Student: The target is a glutaredoxin domain-containing protein from Pentapetalae.

Target sequence: MCHCSYCIKESDEFCTYIVVDHQDLKMEKVTRLASEKGVVIFTKSSCCLCYAVNILFQEIGVSPVVHEIDQDPDGREMEKALMRLGCNAPVPAVFIGGKLMGSTNEIMSMHLSGSLTQLLKPYQTSLS

Starting antibody Fv: VH: QVQLVQSGAEVKKPGASVKVSCKASGYTFYFQFINWVRQAPGQGLEWMGDIGIEPDFVQYDKKFQGRVTMTRDTSISTAYMELSRLRSDDTAVYYCARPASPSLRDRTFAVWGQGTTVTVSS VL: DIQMTQSPSFLSASVGDRVTITCRASQGINNNLAWYQQKPEKAPKRLIYAASNLESGVPSRFSGSGSGTEFTLTISSLQPEDFATYYCQQGSPITSTFGQGTKLEIK

Computed backbone of the complex, before any changes:
């Protein structure tokens, strides 16, 4: 297993190194992209369920930021990162306000219970 | 290893506000969300809400909506919970807590602060 | 909202007994459930996560089982240090809910 070291403390006398195995190489990238404002969806261009989830958000009045991982040079490692986070499909992977909500089943369950609309209120565009 | 260290005990009068701090230390690569949980004397655990990395993402339990404000200062790895218009039944120990990681499989709280006792008495 | 109902609320048992605490969710939560032990004046300590996974450092006499809506915590042979209050918690991505607790006392 390949390990990399990073310095994470800039104000101390010593740099603290983090050893990152190969499985975590792009977890930081996924986390950073997902922390953008609003709704972020990781997708693949051929994913029908990803399209359906995106349409659901648009019907609620939200325009998600979409990252097509099959168009990203890091896509394969990002896919592994999403699977480590529990997205087994691994797409669509839906983040709301930086919090991973899940994939299609989780989003549809939240929608049917009414909690998705409530959660999305801060991110809705003004339609009235 | 992540640790959560909370501010010290507070004594307040009804109608006042209290602001409790929670400082994270250790490895912070996966630090995403801080949850607040309170426990009145002899009572169970009560989730109050959480705050994410994004400034605008907070969730409050319905019971505290309108009285609780959760904020953070990422430059010092500190989260805050402020509860206003205090009543005697807000007397409790207030905990901050978080999952071990942002994983879907582990949303429950692996790491807890030591607790902050808030006493509201007339 | 998902309600979590623990039973029993109080349990008296002797050292060496096998005890079982049950937690029921008002709707399916798959295996998104944790068990906590809390001793007086201490923060809760997570024992079990994802319904059945034992936290590192927790004795093997503790086990968790269940999925969907019905979950159990079992202590196979009760020890003196196990007298505490136990809570279950569901880990929804939107909200989190605790059971009301089970106080385990020495008989």
């Amino acid at each position: 297993m390949c390990h990399c070291s990073y310095c994470i403390k800039e104000s101390d006398e010593f740099c603290t190194y983090i050893v990152v195995d190969h499985q975590d190489l792009k977890m930081e990238k996924v986390t950073r992209l997902a922390s953008e404002k609003g709704v972020v969806i990781f997708t693949k261009s051929s994913c029908c369920l990803c399209y359906a989830v995106n349409i659901l958000f648009q019907e609620i009045g939200v325009s998600p930021v979409v990252h097509e991982i099959d168009q990203d040079p890091d896509g394969r490692e990002m896919e592994k990162a999403l699977m480590r986070l529990g997205c087994n499909a691994p797409v669509p992977a839906v983040f709301i306000g930086g919090k991973l909500m899940g994939s299609t089943n989780e989003i549809m369950s939240m929608h049917l219970s009414g909690s998705l609309t409530q959660l999305l209120k801060p991110y809705q565009t003004s339609l009235s | 290893q992540v640790q959560l260290v909370q501010s010290g005990a507070e004594v307040k009068k009804p109608g006042a506000s209290v602001k409790v701090s929670c400082k994270a230390s250790g490895y912070t690569f996966y630090f995403q969300f801080i949850n607040w949980v309170r426990q009145a004397p002899g009572q169970g655990l009560e989730w109050m809400g959480d705050i994410g990395i994004e400034p605008d993402f907070v969730q409050y339990d319905k019971k505290f909506q309108g009285r609780v404000t959760m904020t953070r200062d990422t430059s010092i790895s500190t989260a805050y919970m402020e509860l206003s218009r205090l009543r005697s039944d807000d007397t409790a120990v207030y905990y901050c807590a978080r999952p071990a990681s942002p994983s879907l499989r582990d949303r429950t709280f692996a790491v807890w602060g030591q607790g902050t006792t808030v006493t509201v008495s007339s | 909202d998902i309600q979590m109902t623990q039973s029993p609320s109080f349990l008296s048992a002797s050292v060496g007994d096998r005890v079982t605490i049950t937690c029921r969710a008002s709707q399916g939560i798959n295996n998104n459930l944790a068990w906590y032990q809390q001793k007086p004046e201490k923060a809760p300590k997570r024992l079990i996560y994802a319904a059945s996974n034992l936290e590192s450092g927790v004795p093997s006499r503790f086990s968790g089982s269940g999925s969907g809506t019905e979950f159990t915590l079992t202590i196979s042979s009760l020890q003196p240090e196990d007298f505490a209050t136990y809570y279950c918690q569901q880990g929804s991505p939107i909200t989190s809910t605790f059971g009301q607790g089970t106080k385990l006392e020495i008989k």

All structures and binding outcomes here are computed predictions, not assay measurements.

With the heavy chain (HC), light chain (LC) and target each numbered sequentially, what does HC E54N do?

Tutor: It brings a predicted gain and enters the parent sequence, our running best. The glutamate in CDR-H2 rests against target S35 and G97, whereas asparagine hydrogen-bonds to the S35 backbone. A short, neutral amide may suit that spot better. The pose also shifts, moving HC F57 off target I96 and against S35, K37 and G38.

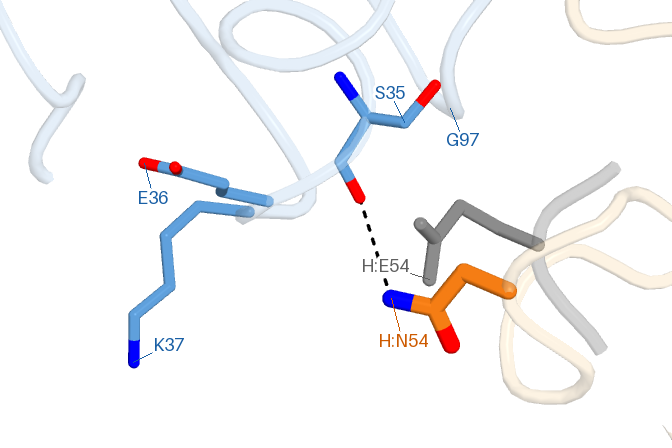
HC E54N, with the old side chain gray, the new one orange, and target S35, E36, K37 and G97 blue. These views use one predicted model apiece and draw its polar contacts as dashes; the text goes by what most predictions agree on, which may be fewer bonds.

Student: What about HC P55V, next door?

Tutor: This candidate ranks better and becomes the parent sequence. Proline has no steady contact, while valine meets target G98, plausibly because glycine leaves room for a small branched group. As the binder repositions, HC Y30 reaches target T31 and S35, and HC F31 reaches target F95, although HC N54 loses its hydrogen bond.

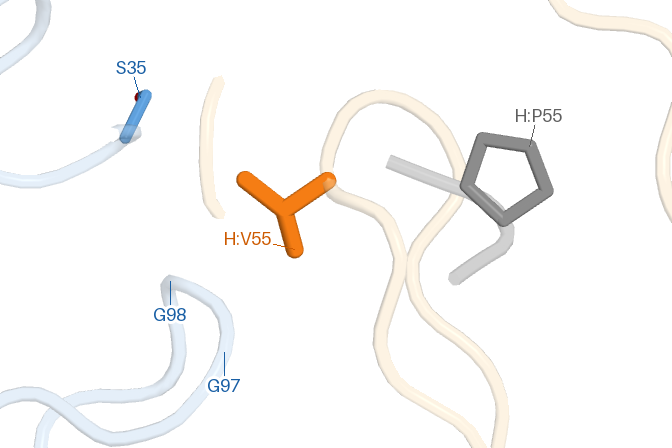
HC P55V near target S35, G97 and G98, with the old binder laid onto the new pose.

Student: And HC P102I, in CDR-H3?

Tutor: That is a large predicted loss, so proline stays. Both residues touch target L85, but HC Y30 and F31 lose the contacts they just gained. Proline's rigid ring may help hold the loops in place.

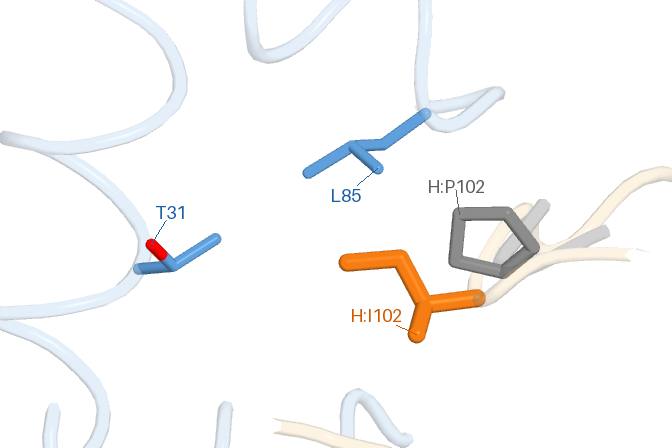
HC P102I with target T31 and L85.

Student: How does HC F57E fare?

Tutor: It ranks far worse. This CDR-H2 phenylalanine covers target G97, K99, M101 and L119, and with glutamate the binder cannot be placed reliably. A small charged group is probably a poor substitute for a ring on that largely nonpolar surface.

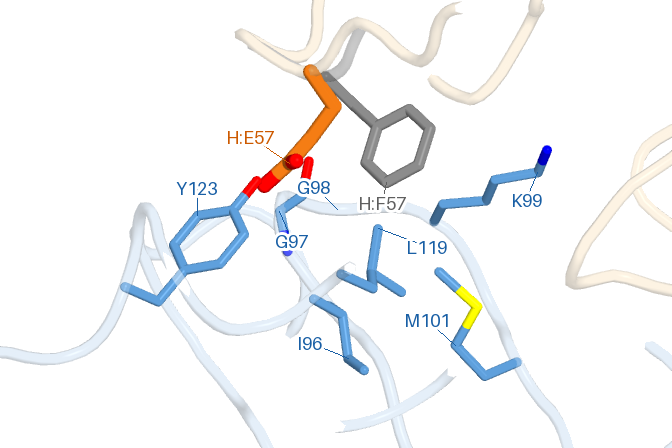
HC F57E laid onto the earlier pose, with target residues including G97, K99, M101 and L119.

Student: What happens with HC R107H?

Tutor: The ranking is about level, and the parent sequence stands. Arginine in CDR-H3 hydrogen-bonds to the backbone of target L100, while histidine finds no lasting partner. LC I94 also slips off target S115 and L119. These contacts seem dispensable in this candidate.

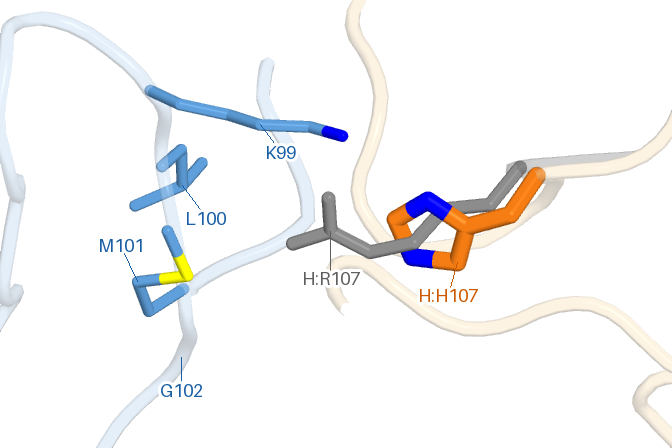
HC R107H with target K99, L100, M101 and G102.

Student: What does HC D50Y do?

Tutor: It underperforms badly in silico. The CDR-H2 aspartate forms a salt bridge with target K99. Tyrosine removes the charge and adds bulk, either of which could explain why no dependable pose emerges.

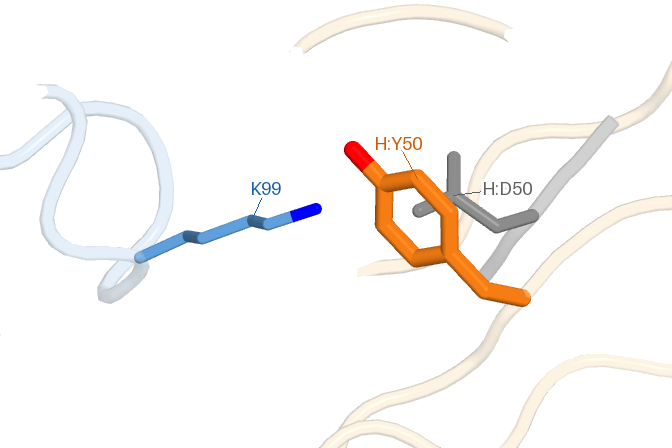
HC D50Y with target K99.

Student: Suppose HC V55Q and LC I94Y come together?

Tutor: The pair ranks far worse, and neither is kept. Glutamine loses valine's contact with target G98. In CDR-L3, isoleucine touches target M110, S115 and L119, but tyrosine retains only L119. The pose shifts too, separating HC F31 from target F95. Either larger side chain might fit poorly, but their effects cannot be separated.

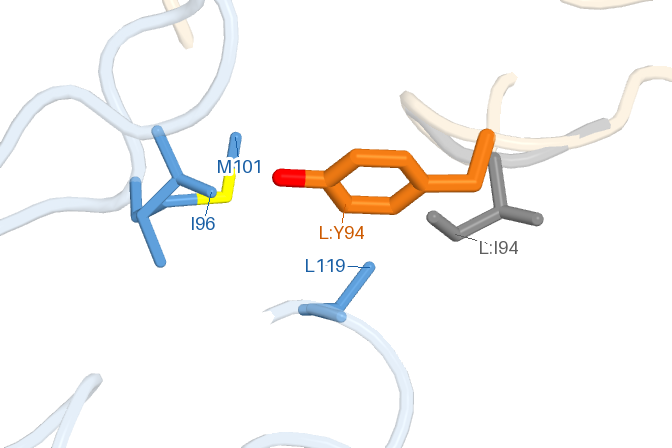
LC I94Y near target I96, M101 and L119, with the old binder laid onto the new pose.

Student: How about LC P93Y?

Tutor: There is little predicted change, so proline remains. It lies against target M101, and its backbone hydrogen-bonds to target K99. Tyrosine bonds to target S109 instead. Meanwhile LC I94 trades target M110 and S115 for K99 and M101, which may compensate.

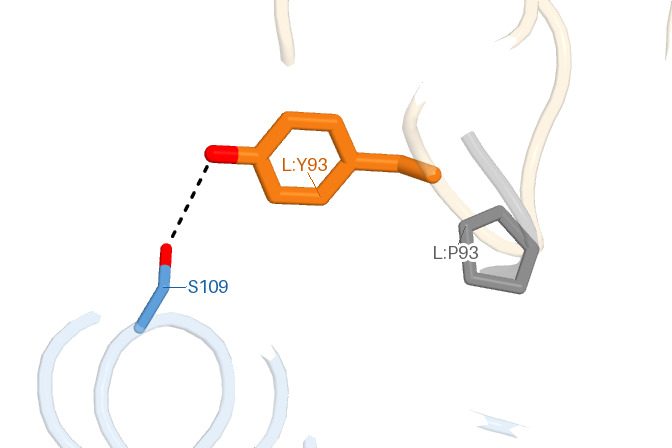
LC P93Y near target S109, with the old binder laid onto the new pose.

Student: Where does HC V55L land?

Tutor: It ranks worse, so valine stays. Leucine keeps target G98 and adds S35, but HC Y30 loses its hydrogen bond to that serine. The longer side chain may crowd the site. The lost bond alone is a weak explanation, since LC P93Y sheds it without a clear cost.

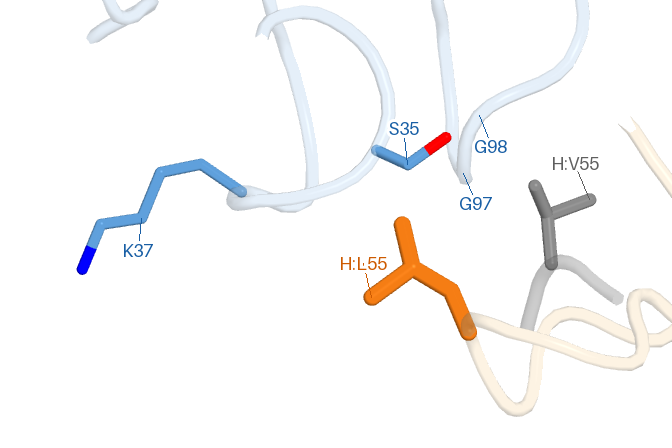
HC V55L with target S35, K37, G97 and G98.

Student: And LC P93L?

Tutor: It roughly ties with the parent sequence and is not adopted. Leucine gives up proline's contacts with target K99 and M101 and makes no steady ones of its own. Again LC I94 takes over both partners, suggesting that this loop can adjust.

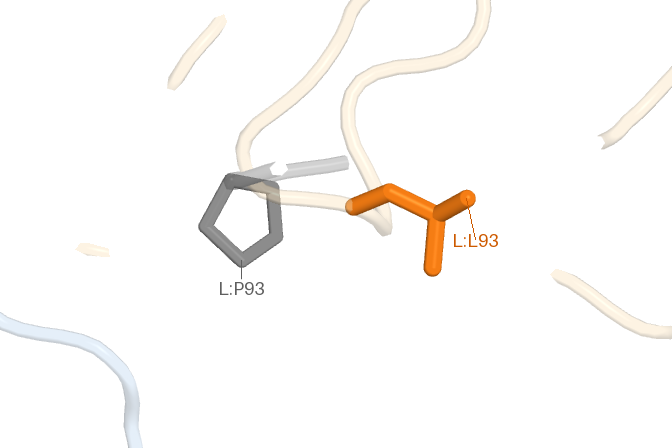
LC P93L, with the old binder laid onto the new pose and no target residue close enough to draw.

Student: What comes of HC F33Q, in CDR-H1?

Tutor: A predicted loss, so phenylalanine is retained. Both side chains contact target K99, but the pose moves and HC F31 leaves target T31 and F95. A flat ring may support the lysine's hydrocarbon stem better than a flexible amide does.

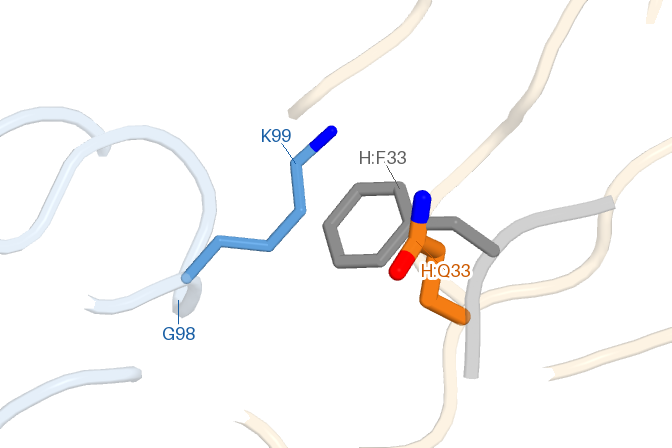
HC F33Q with target G98 and K99.

Student: What about HC Y30F together with HC L104V?

Tutor: This candidate outperforms the parent sequence in silico, and both swaps carry forward. Phenylalanine stays against target T31 but lacks the hydroxyl that bonds to S35. Valine preserves the backbone-to-backbone hydrogen bond with target L85 and the contact with G86, while exchanging G102 for L100. HC R105 gains a hydrogen bond to the backbone of target M83. CDR-H3 may sit more snugly, though neither swap can be credited alone.

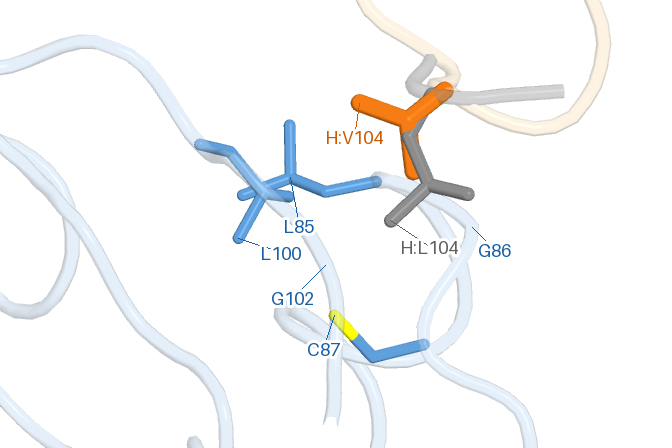
HC L104V with target L85, G86, C87, L100 and G102.

Student: How does HC D50R compare?

Tutor: It ranks far worse, with no trustworthy pose. Arginine puts a positive charge where aspartate pairs with the positive target K99. Together with the tyrosine result, this suggests a need for a small acidic residue.

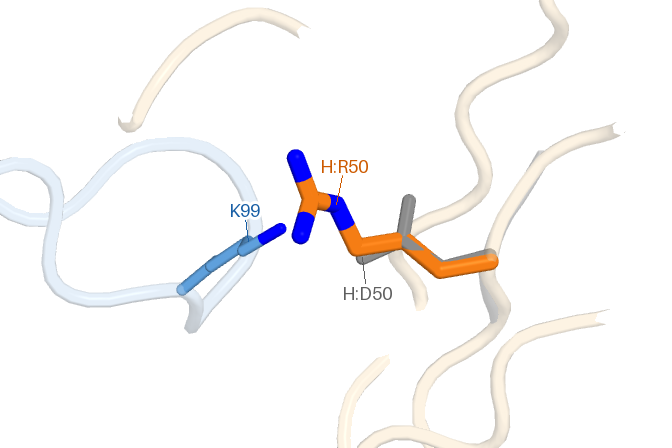
HC D50R laid onto the earlier pose, with target K99.

Student: And LC I94T?

Tutor: The prediction is essentially unchanged, and isoleucine stays. Threonine still touches target M110 and S115, loses L119, and adds a hydrogen bond to S115. The polar bond may offset the lost hydrophobic contact.

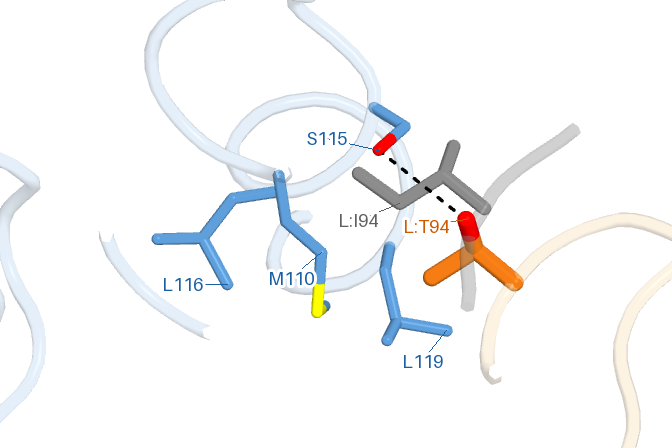
LC I94T with target M110, S115, L116 and L119.

Student: What do HC R107K and LC I94M do together?

Tutor: They produce a large predicted loss and are dropped. In this parent sequence, arginine hydrogen-bonds to the backbone of target L100 and M101, despite the nearby positive K99. Lysine only grazes L100, and HC R105 loses its bond to target M83. Methionine keeps isoleucine's partners, target M110, S115 and L119. The lost bonds may matter, but HC R107H is tolerated in an earlier parent sequence, so the blame remains uncertain.

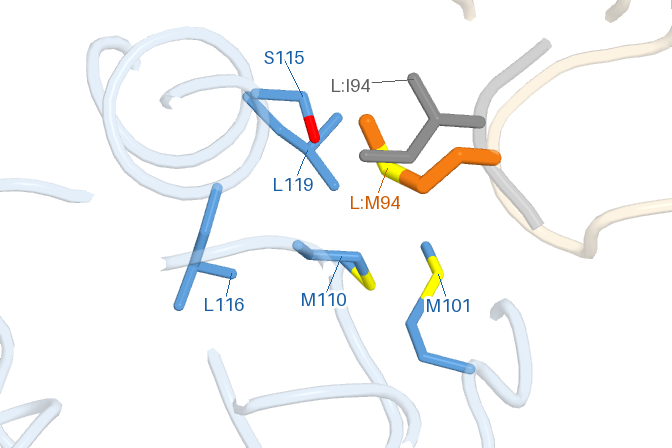
LC I94M with target M101, M110, S115, L116 and L119.

Student: Which candidate is best overall?

Tutor: The one carrying HC Y30F, E54N, P55V and L104V. It ranks far better than the start, and its interface is confidently predicted.

Final sequence: VH: QVQLVQSGAEVKKPGASVKVSCKASGYTFFFQFINWVRQAPGQGLEWMGDIGINVDFVQYDKKFQGRVTMTRDTSISTAYMELSRLRSDDTAVYYCARPASPSVRDRTFAVWGQGTTVTVSS VL: DIQMTQSPSFLSASVGDRVTITCRASQGINNNLAWYQQKPEKAPKRLIYAASNLESGVPSRFSGSGSGTEFTLTISSLQPEDFATYYCQQGSPITSTFGQGTKLEIK

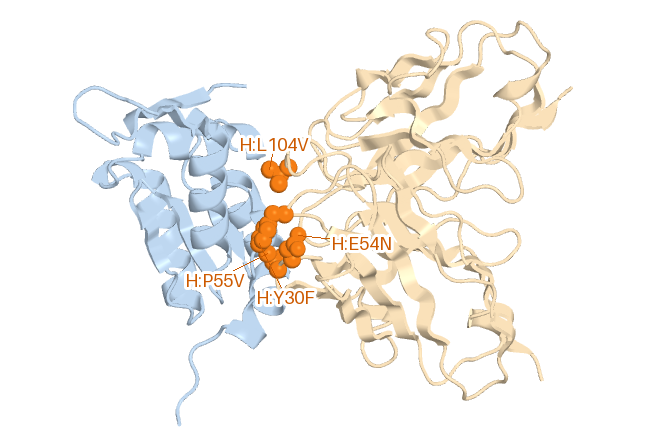
The whole final complex, with the target pale blue, the binder pale orange, and side chains that differ from the start as orange spheres.

Student: So what does this target want from a binder?

Tutor: The predictions favor surrounding target K99 with a small acid at HC 50 and aromatic rings at HC 33 and 57, the latter also covering target M101 and L119. They prefer asparagine to glutamate at HC 54, compact valine at HC 55 against target G98, and proline at HC 102 against target L85. Phenylalanine at HC 30 and valine at HC 104 are favored as a pair, with HC R105 and R107 hydrogen-bonding to the target backbone.

There is more latitude at LC 93, which accepts proline, tyrosine or leucine, and at LC 94, which accepts isoleucine or threonine. The predictions argue against bulky neutral or positive residues at HC 50, polar replacements for the rings at HC 33 and 57, longer side chains at HC 55, and isoleucine at HC 102. They also disfavor HC V55Q with LC I94Y, and HC R107K with LC I94M, though the evidence covers those swaps only as pairs.